# Mutations in a minibinder against an Ig-like domain-containing protein

The target was an Ig-like domain-containing protein from Cypriniformes.

Target sequence: MVSRHFITITVLYFLLSSGTEATSLVYVSVDVVPVAGHPEVILATCKTSRMKPAAEVSWNLGDLSDSVKVSTNTVKHLDGTFTATSNLIATPTIQMNQQLVQCVIRHAAMKEKLEVDHKIIVHYPPQLVFVTPFKNHANAEVYQCEADANPAATHFSWHSTHQTIPNDVIKTEGNKLYFLKLTSELNGLYTCEASNEYGTGIGSLYWKKGEKTEDYHSEL

Starting binder sequence: MDFDEAEPEVKVWPDTKEAEIIIELKTGVFIKFFPYKDEEDFEDKLIKYAKKAIEEDKKEEENQ

Predicted starting complex, target first:
């Protein structure tokens, strides 16, 4: 089954120059969400359409200024209007995810520049996976597997050094691991594999009966 | 006319060439889902629906 993917774009400004009709557009778009570690791609495109004369397009890149290239192109159409297109191009990295950039547009018809905010989104596999306490009860303990990934991890699998454990003793449910009976026979290593469509990450818990529940916060 | 901007939110499905525009206006929210053939048609329809939304908002405002 093929899931439907969409990309949200920001369309901030319409220039209405002829009464009842909108005649110009400014927007930032993304064709394909970049994936960290893939070859050089377009991170985002800022486009001004149907302008007369052509707009000047630039970027405020903040922390990205040393890691991206900017490629700008202007086209004149048969109706005398112009399209100016500016691409941010880079080898995508995890560090680029969530970085804020601005497309800056200047045009002779405008009193002030326009600044179009855009948040760079980069997809990446789980890169930090760890198992932490979630809930503790008198006779039960619950742990959760957490992963840093984009998109968020949706598949979790648990493994242990014990091969045959009944579901009424240890239960798994999504990113949760339940110790339903607290016995020293369960002492051992428990691993979580967290996955998204870009890869898998692994986190571990060494569980021992009677350890760490009282001292959880003092180890932070 | 000036830069009297509605700040629309636009979702785009490039694989099926469909889009959805959502515009928050003084009198309410305008939502339109539409197919497009190419980038020029996409832009034409964005302008068309933005203008329609503004016109409908003005009519509703006059009735208040």
């Amino acid at each position: 089954m093929v899931s439907r993917h969409f990309i949200t774009i920001t369309v901030l400004y319409f220039l209405l120059s002829s009464g009842t009709e909108a005649t110009s557009l400014v927007y930032v778009s993304v064709d394909v969400v970049p994936v960290a570690g893939h070859p050089e791609v377009i991170l985002a495109t800022c486009k001004t359409s149907r302008m007369k004369p052509a707009a000047e397009v630039s970027w405020n890149l903040g922390d990205l200024s040393d890691s991206v290239k900017v490629s700008t192109n202007t086209v004149k159409h048969l109706d005398g209007t112009f399209t100016a297109t500016s691409n941010l191009i880079a080898t995508p990295t995890i560090q680029m995810n969530q970085q804020l950039v601005q497309c800056v547009i200047r045009h002779a018809a405008m009193k002030e520049k326009l600044e179009v905010d855009h948040k760079i989104i980069v997809h990446y596999p789980p890169q930090l996976v760890f198992v932490t306490p979630f809930k503790n009860h008198a006779n039960a303990e619950v742990y959760q597997c957490e992963a840093d990934a984009n998109p968020a991890a949706t598949h979790f699998s648990w493994h242990s050094t014990h091969q045959t454990i009944p579901n009424d003793v240890i239960k798994t449910e999504g990113n949760k691991l339940y110790f339903l009976k607290l016995t020293s026979e369960l002492n051992g290593l428990y691993t979580c594999e967290a996955s998204n469509e870009y890869g898998t990450g692994i986190g571990s818990l060494y569980w021992k009966k009677g350890e760490k529940t009282e001292d959880y916060h003092s180890e932070l | 006319m000036d830069f009297d901007e509605a700040e629309p939110e636009v979702k785009v499905w490039p694989d099926t060439k469909e889009a959805e525009i959502i515009i928050e206006l003084k009198t309410g929210v305008f939502i339109k889902f539409f197919p497009y053939k190419d980038e020029e048609d996409f832009e034409d329809k964005l302008i068309k629906y933005a203008k329609k939304a503004i016109e409908e908002d003005k009519k509703e405002e006059e009735n208040q």

Every structure and every verdict on binding here was predicted by computation, and none was measured.

1. The first variant carried A6I, in the binder's first strand, where the alanine only grazed target V11 and L12. The predicted effect was positive, and this variant became the template, the design on which further mutations were made. I6 found no lasting partner, and the binder lost both E7's contact with target L12 and E43's salt bridge to target R50, so the contacts did not explain the gain. Possibly the β-branched isoleucine favored a strand conformation more than alanine had.

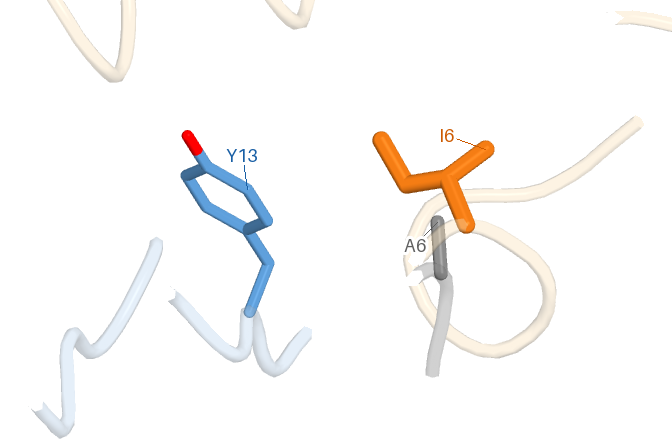
Binder mutation A6I beside target Y13, with the old side chain in gray, the new one in orange and the target in blue. These views use one predicted model apiece and draw its polar contacts as dashes; the discussion ignores those that don't recur across predictions.

2. E5M replaced the neighboring glutamate, which had no consistent contact with the target. The mutation was predicted to be neutral and was not kept. The methionine did settle against target L12, F14 and L114, while binder I6 gained a backbone hydrogen bond with target Y13 and binder E7 returned to target L12. A flexible nonpolar side chain seemed a reasonable match for that patch, but the added contacts brought no overall advantage.

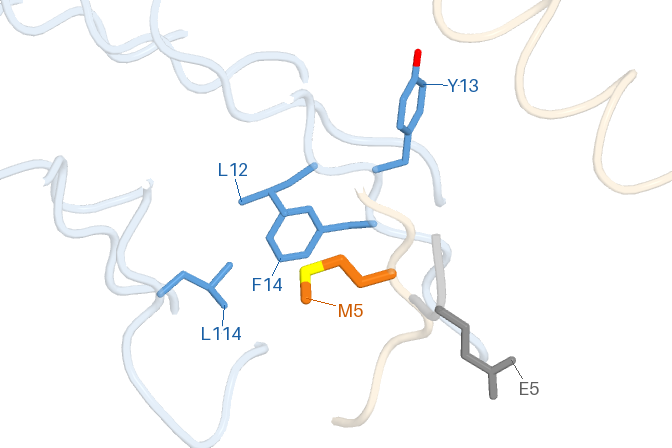
Binder mutation E5M near target L12, Y13, F14 and L114, with the old binder superimposed on the new pose.

3. I21V, in the second strand, was paired with A50G, in the helix. Binder A50 rested against target Y13, which I21 only brushed. This variant was predicted to bind worse and was dropped. Both new residues were left at the fringe of the tyrosine, although binder D4 and I54 picked up target L15. Glycine removed a methyl group from beside the ring and tends to destabilize helices, which made it a plausible cause, but the smaller valine could also have loosened the binder's fold.

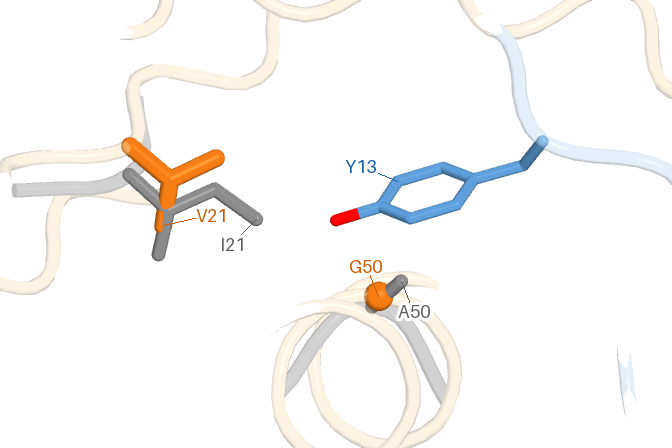
Binder mutations A50G and I21V, shown with target Y13.

4. E43Y changed a helix glutamate that lay against target L25 and Y27, hydrogen-bonded to Y27 and S49, and formed a salt bridge with K47. The modelled interface deteriorated severely, and the template stood. The variant could not be placed reliably on the target, so there were no new contacts to interpret. Most likely a bulky, uncharged ring could not stand in for a carboxylate that served hydroxyl groups and a lysine at once.

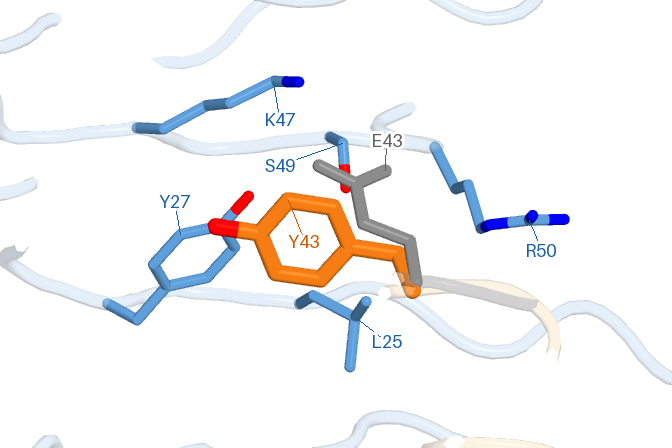
Binder mutation E43Y, overlaid on the template's pose, among target L25, Y27, K47, S49 and R50.

5. V12I and F30I came together. Binder V12 paired through its backbone with target I7, whereas F30, in the third strand, had no regular partner on the target. The pair was predicted to be deleterious and was discarded. The binder shifted, with I12 now bonding to the backbone of target H5 and leaning on I7, and binder F3 and K51 reaching target M110 and T23, respectively. The larger residue at position 12 may have disturbed the strand register, or losing the phenylalanine may have altered the fold behind it.

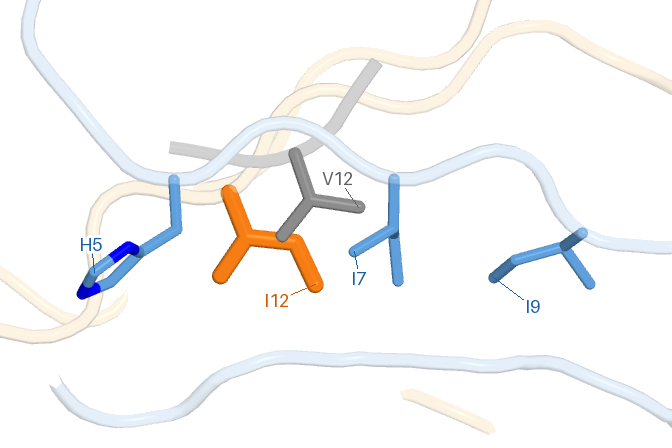
Binder mutation V12I alongside target H5, I7 and I9.

6. P8F and E9Q altered the middle of the first strand, where the proline lay against target Y13 and the glutamate made only glancing contact with target T8 and I9. The modelled interface improved, and both mutations entered the template. F8 sat against target V11 and hydrogen-bonded to its backbone, while Q9 lay across target T8 and T10, hydrogen-bonding to the latter. Toward the binder's N-terminus, D4 paired with the backbone of target L15, D2 bonded to target S17 and E5 met target L12. Proline has no amide hydrogen to donate, so replacing it probably let the strand pairing extend, though the glutamine's share could not be separated.

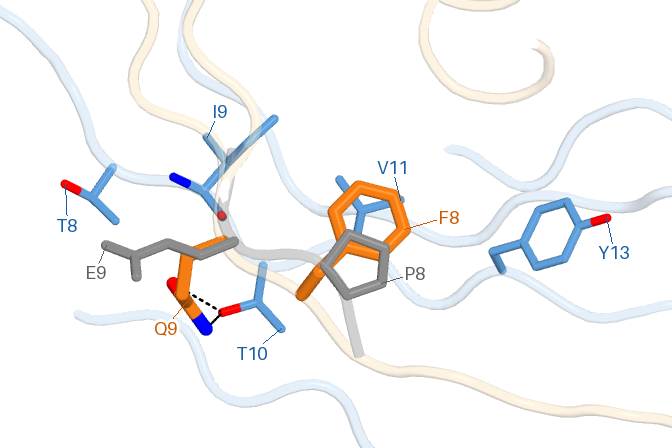
Binder mutations P8F and E9Q opposite target T8, I9, T10, V11 and Y13.

7. F42I exchanged a helix phenylalanine that spanned target I9 and Y27. Its predicted effect was negative, so the phenylalanine stayed. The isoleucine held on to neither residue, and the contacts of binder V12 with target I9 and binder L46 with target V11 also disappeared. Hydrophobicity alone was apparently insufficient here: the ring's reach probably filled the space between the target strands and supported the packing around it.

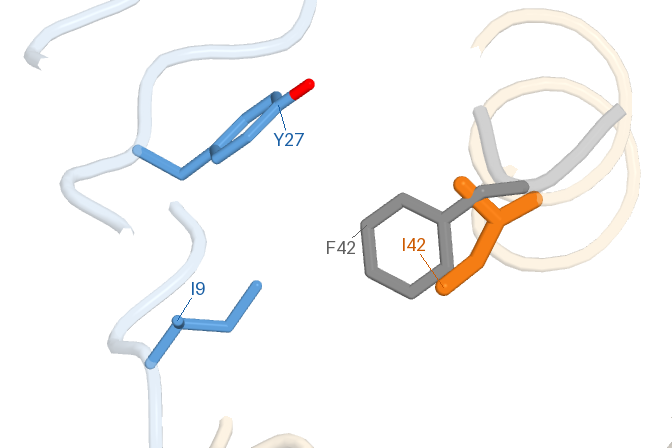
Binder mutation F42I with target I9 and Y27.

8. Farther along the helix, L46V was combined with I47Q. The leucine had touched target V11 and L25, and the isoleucine target L25 and R50. Predicted binding was essentially unchanged, and the template was retained. V46 kept target L25 but fell short of V11, while Q47 lay against target Y13 and L25 and hydrogen-bonded to T23. Binder E5 also let go of target L12. Either these positions were fairly tolerant, or the new polar contact offset the lost packing.

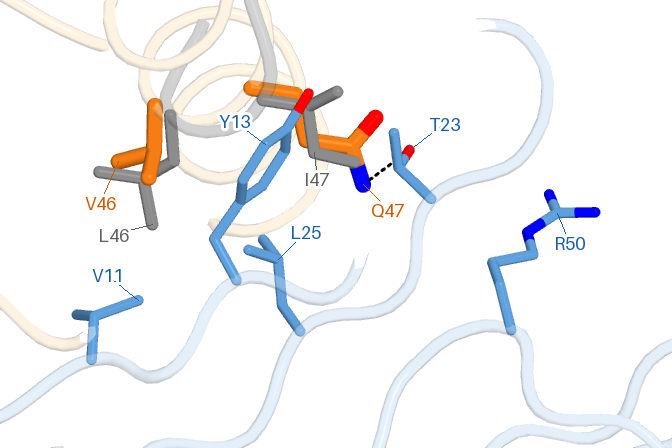
Binder mutations I47Q and L46V facing target V11, Y13, T23, L25 and R50.

9. D4E and W13Y lay at opposite ends of the first strand. Binder D4, in the loop leading into it, shared a backbone hydrogen bond with target L15, and W13 rested on target R4 and F6. The combination was predicted to be neutral and was not carried forward. Both replacements reproduced the old contacts, presumably because the bond at position 4 used only main-chain atoms and tyrosine still offered an aromatic face to the arginine and phenylalanine.

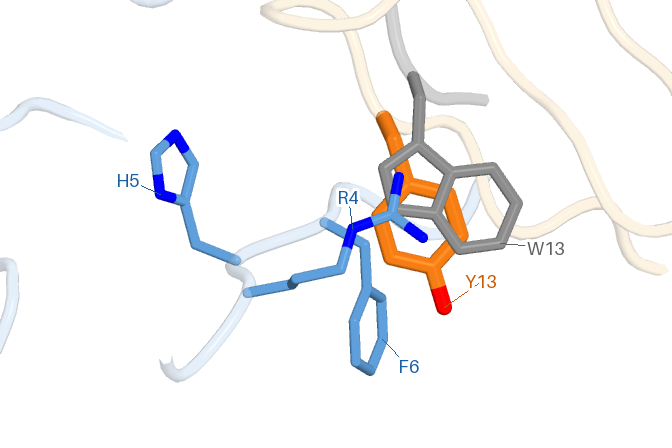
Binder mutation W13Y next to target R4, H5 and F6.

10. F8L and E43I changed strand and helix together. F8 had met target V11 through backbone and side chain, and E43 had its polar links to target Y27, S49 and K47. The variant was predicted to bind far worse and was set aside. I43 still touched target L25 and Y27 but made none of those polar links. L8 contacted target I9 and V11, with its backbone bond displaced to I9, and binder D4, E5 and E7 lost contacts with target L15, F14 and L12. Losing the carboxylate fitted the result of E43Y, although the disturbed strand pairing may have cost as much.

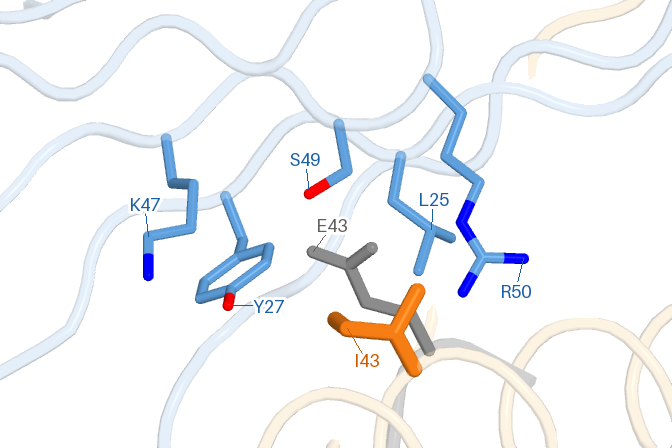
Binder mutation E43I among target L25, Y27, K47, S49 and R50.

11. Q9H and V10R replaced adjacent strand residues. The glutamine had engaged target T8 and T10, and the valine had lain against target I9 while pairing with its backbone. The predicted effect was strongly negative, and neither mutation was kept. No dependable binding arrangement emerged. Since side chains alternate between the faces of a strand, the arginine would probably have put a long, charged group on the nonpolar side occupied by target I9 and V11. The histidine may also have suited the threonines poorly.

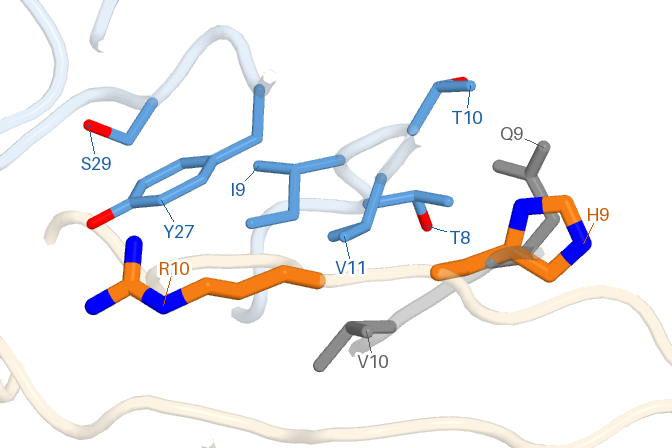
Binder mutations V10R and Q9H, overlaid on the template's pose, with target T8, I9, T10, V11, Y27 and S29.

12. E5M returned, this time with K51E in the helix. In this template E5 touched target L12 and F14, and K51 lay along target Y13. The pair was predicted to be beneficial and became the new template. M5 kept the glutamate's partners and added target L114, whereas E51 only skimmed target Y13 and T23. Better coverage of the nonpolar patch was an appealing explanation, but E5M alone had been neutral in variant 2. The gain could therefore have depended on the strand as remodelled by P8F and E9Q, on K51E, or on both.

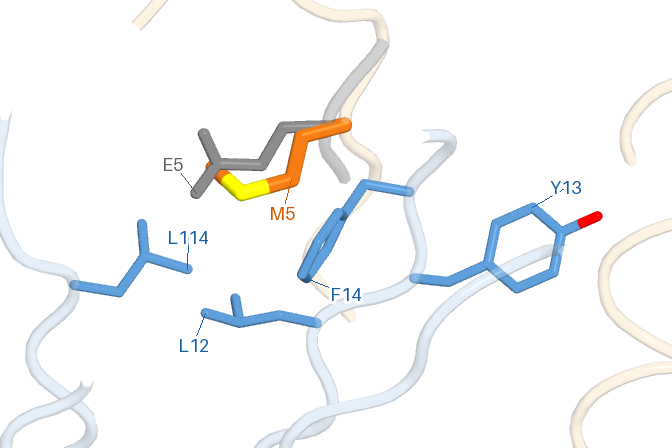
Binder mutation E5M beside target L12, Y13, F14 and L114.

13. W13Y was tried again, now with K32I. The tryptophan lay on target R4 and F6, and the lysine, in the third strand, had no persistent target contact. The modelled interface deteriorated, leaving the template in place. Binder Y13 kept the tryptophan's partners and I32 gained none, while binder V10 reached target V11 and binder E51 hydrogen-bonded to target Y13. These contacts did not account for the decline. Because W13Y had been tolerated in variant 9, an effect of K32I on the binder itself seemed more likely, though it was never tested alone.

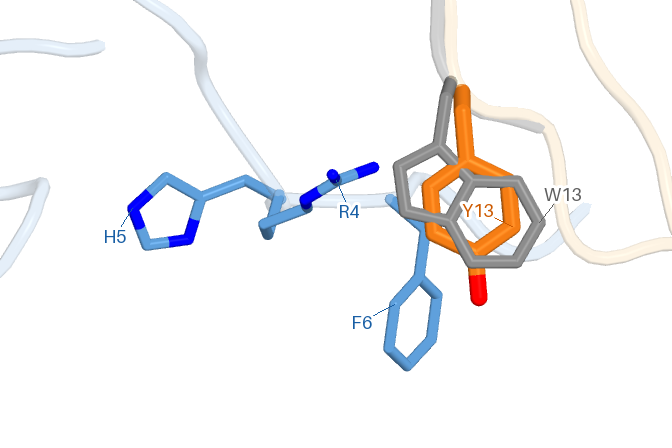
Binder mutation W13Y with target R4, H5 and F6.

14. M1I accompanied Q9F. The terminal methionine made only marginal contact with target M110 and K111, while the glutamine touched target T8 and hydrogen-bonded to T10. This combination was predicted to be highly deleterious and was dropped. The binder's position on the target became too uncertain to read. Q9F was the likelier cause, since it put a large ring without a polar group opposite the threonines, but a contribution from M1I could not be excluded.

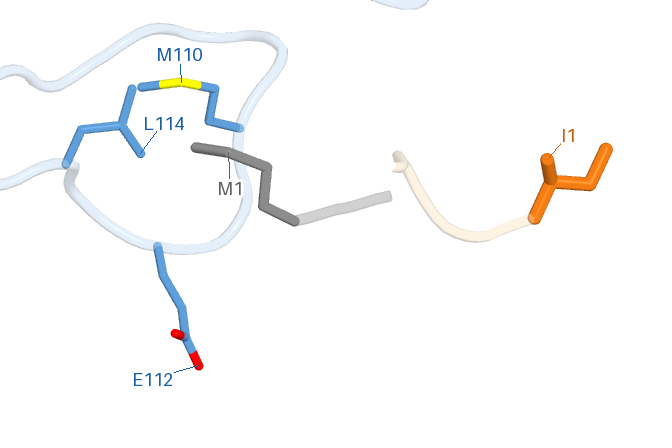
Binder mutation M1I, overlaid on the template's pose, near target M110, E112 and L114.

15. E7F and W13I added a ring at one point of the first strand and removed one at another. E7 had contacted target T10 and L12, and W13 target R4 and F6. Predicted binding was much worse, so the template was unchanged. F7 lay against target L12 and L114. I13 retained target F6 but lost R4, and binder T16 also lost its hydrogen bond to that arginine. New contacts from binder P14 to target I7 and binder E51 to target Y13 did not compensate. An aromatic residue at position 13 may have helped hold the arginine in place, although E7F could also have done harm.

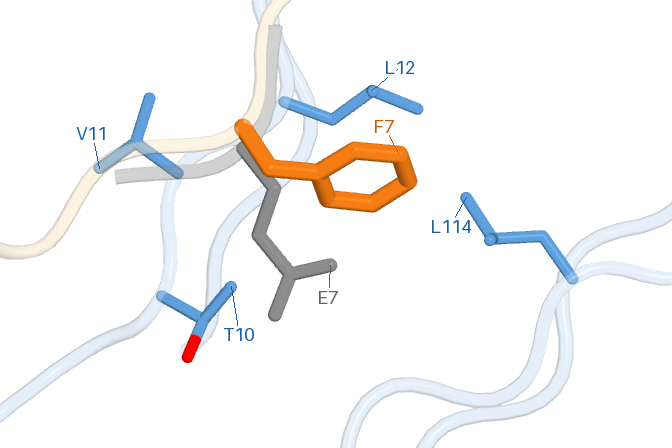
Binder mutation E7F across from target T10, V11, L12 and L114.

16. M1E was combined with F8H. M1 hovered at the edge of target M110 and K111, and F8 paired with the backbone of target V11 while its ring lay against V11 and Y13. The predicted effect was negative, and the variant was not adopted. E1 had no stable partner. H8 preserved the backbone bond and both touched and hydrogen-bonded to target Y13, but no longer packed against V11. Nearby contacts rearranged, with binder Q9 losing its bond to target T10 and binder L46 trading target L25 for Y13. A polar ring probably suited this nonpolar face less well, though the charge added by M1E remained another possible cause.

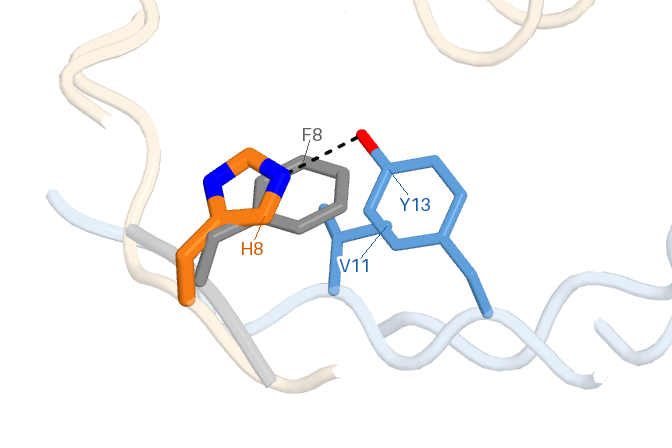
Binder mutation F8H with target V11 and Y13.

17. M5Q and Q9D revisited the methionine covering target L12, F14 and L114 and the glutamine facing target T8 and T10. The variant was predicted to bind worse than the template and was discarded. Q5 retained only target F14, whereas D9 reproduced the glutamine's contacts. Binder F3 also lost target M110, and binder E39 its hydrogen bond to target Y27. The pattern suggested that uncovering the nonpolar patch was costly, without ruling out a penalty for aspartate, which is a poor strand former.

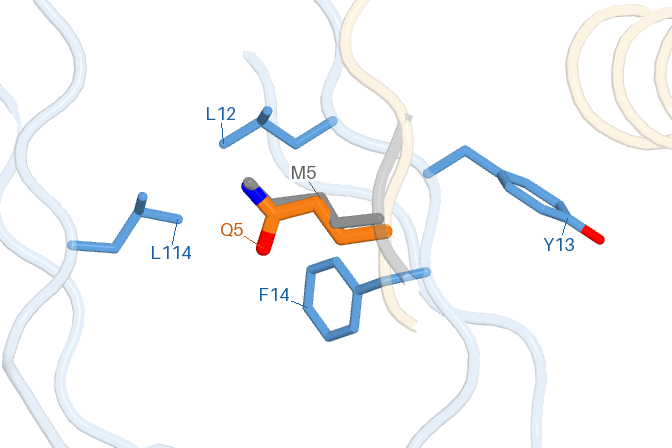
Binder mutation M5Q near target L12, Y13, F14 and L114.

18. V12F and F42S changed residues that both touched target I9. V12 also paired with the backbone of target I7, and F42 also reached target Y27. The modelled interface deteriorated sharply, and the template was kept. F12 maintained the valine's contacts, but S42 had no lasting hold on the target. Binder Q9, V10 and L46 lost their packing against target T8, I9 and V11, respectively, despite some gains elsewhere, including a backbone bond from binder D2 to target S17. The resemblance to F42I pointed to the missing helix ring, though added bulk at position 12 may have compounded the loss.

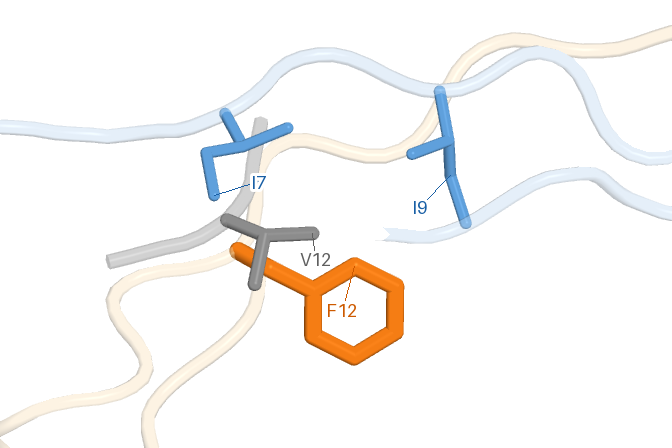
Binder mutation V12F beside target I7 and I9.

The best design overall was variant 12, which carried A6I, P8F, E9Q, E5M and K51E. It was predicted to bind far better than the starting design, and its interface was modelled with confidence.

Final binder sequence: MDFDMIEFQVKVWPDTKEAEIIIELKTGVFIKFFPYKDEEDFEDKLIKYAEKAIEEDKKEEENQ

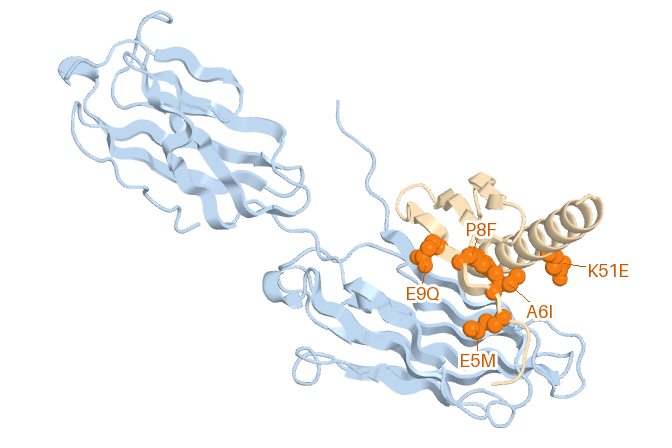
The whole final complex, with the target in pale blue, the binder in pale orange and the side chains that differ from the start as orange spheres.

Taken together, the predictions favored a binder that laid an uninterrupted strand along the target, with binder residues 4, 6, 8, 10 and 12 bonding to the backbones of target L15, Y13, V11, I9 and I7. The preferred side chains at positions 6, 8, 10 and 12 were nonpolar and suited to a strand: isoleucine, phenylalanine, valine and valine. On the other face, the models favored methionine at binder position 5 over target L12, F14 and L114, glutamine at 9 opposite target T8 and T10, and an aromatic ring at 13 against target R4 and F6, with binder T16 and E18 also holding the arginine. Most of these preferences came from paired mutations and remained inferences.

Single mutations gave firmer evidence in the binder's helix, where the predictions favored phenylalanine at 42, bridging target I9 and Y27, and glutamate at 43, engaging target Y27, S49 and K47. Binder positions 4, 46 and 47 appeared more forgiving. The changes that the predictions argued against were removing the ring at 42 or the carboxylate at 43 and, less certainly, proline in the pairing strand, charged or polar residues on its nonpolar face, rings at position 9, glycine at 50, and substitutions that shifted the strand register.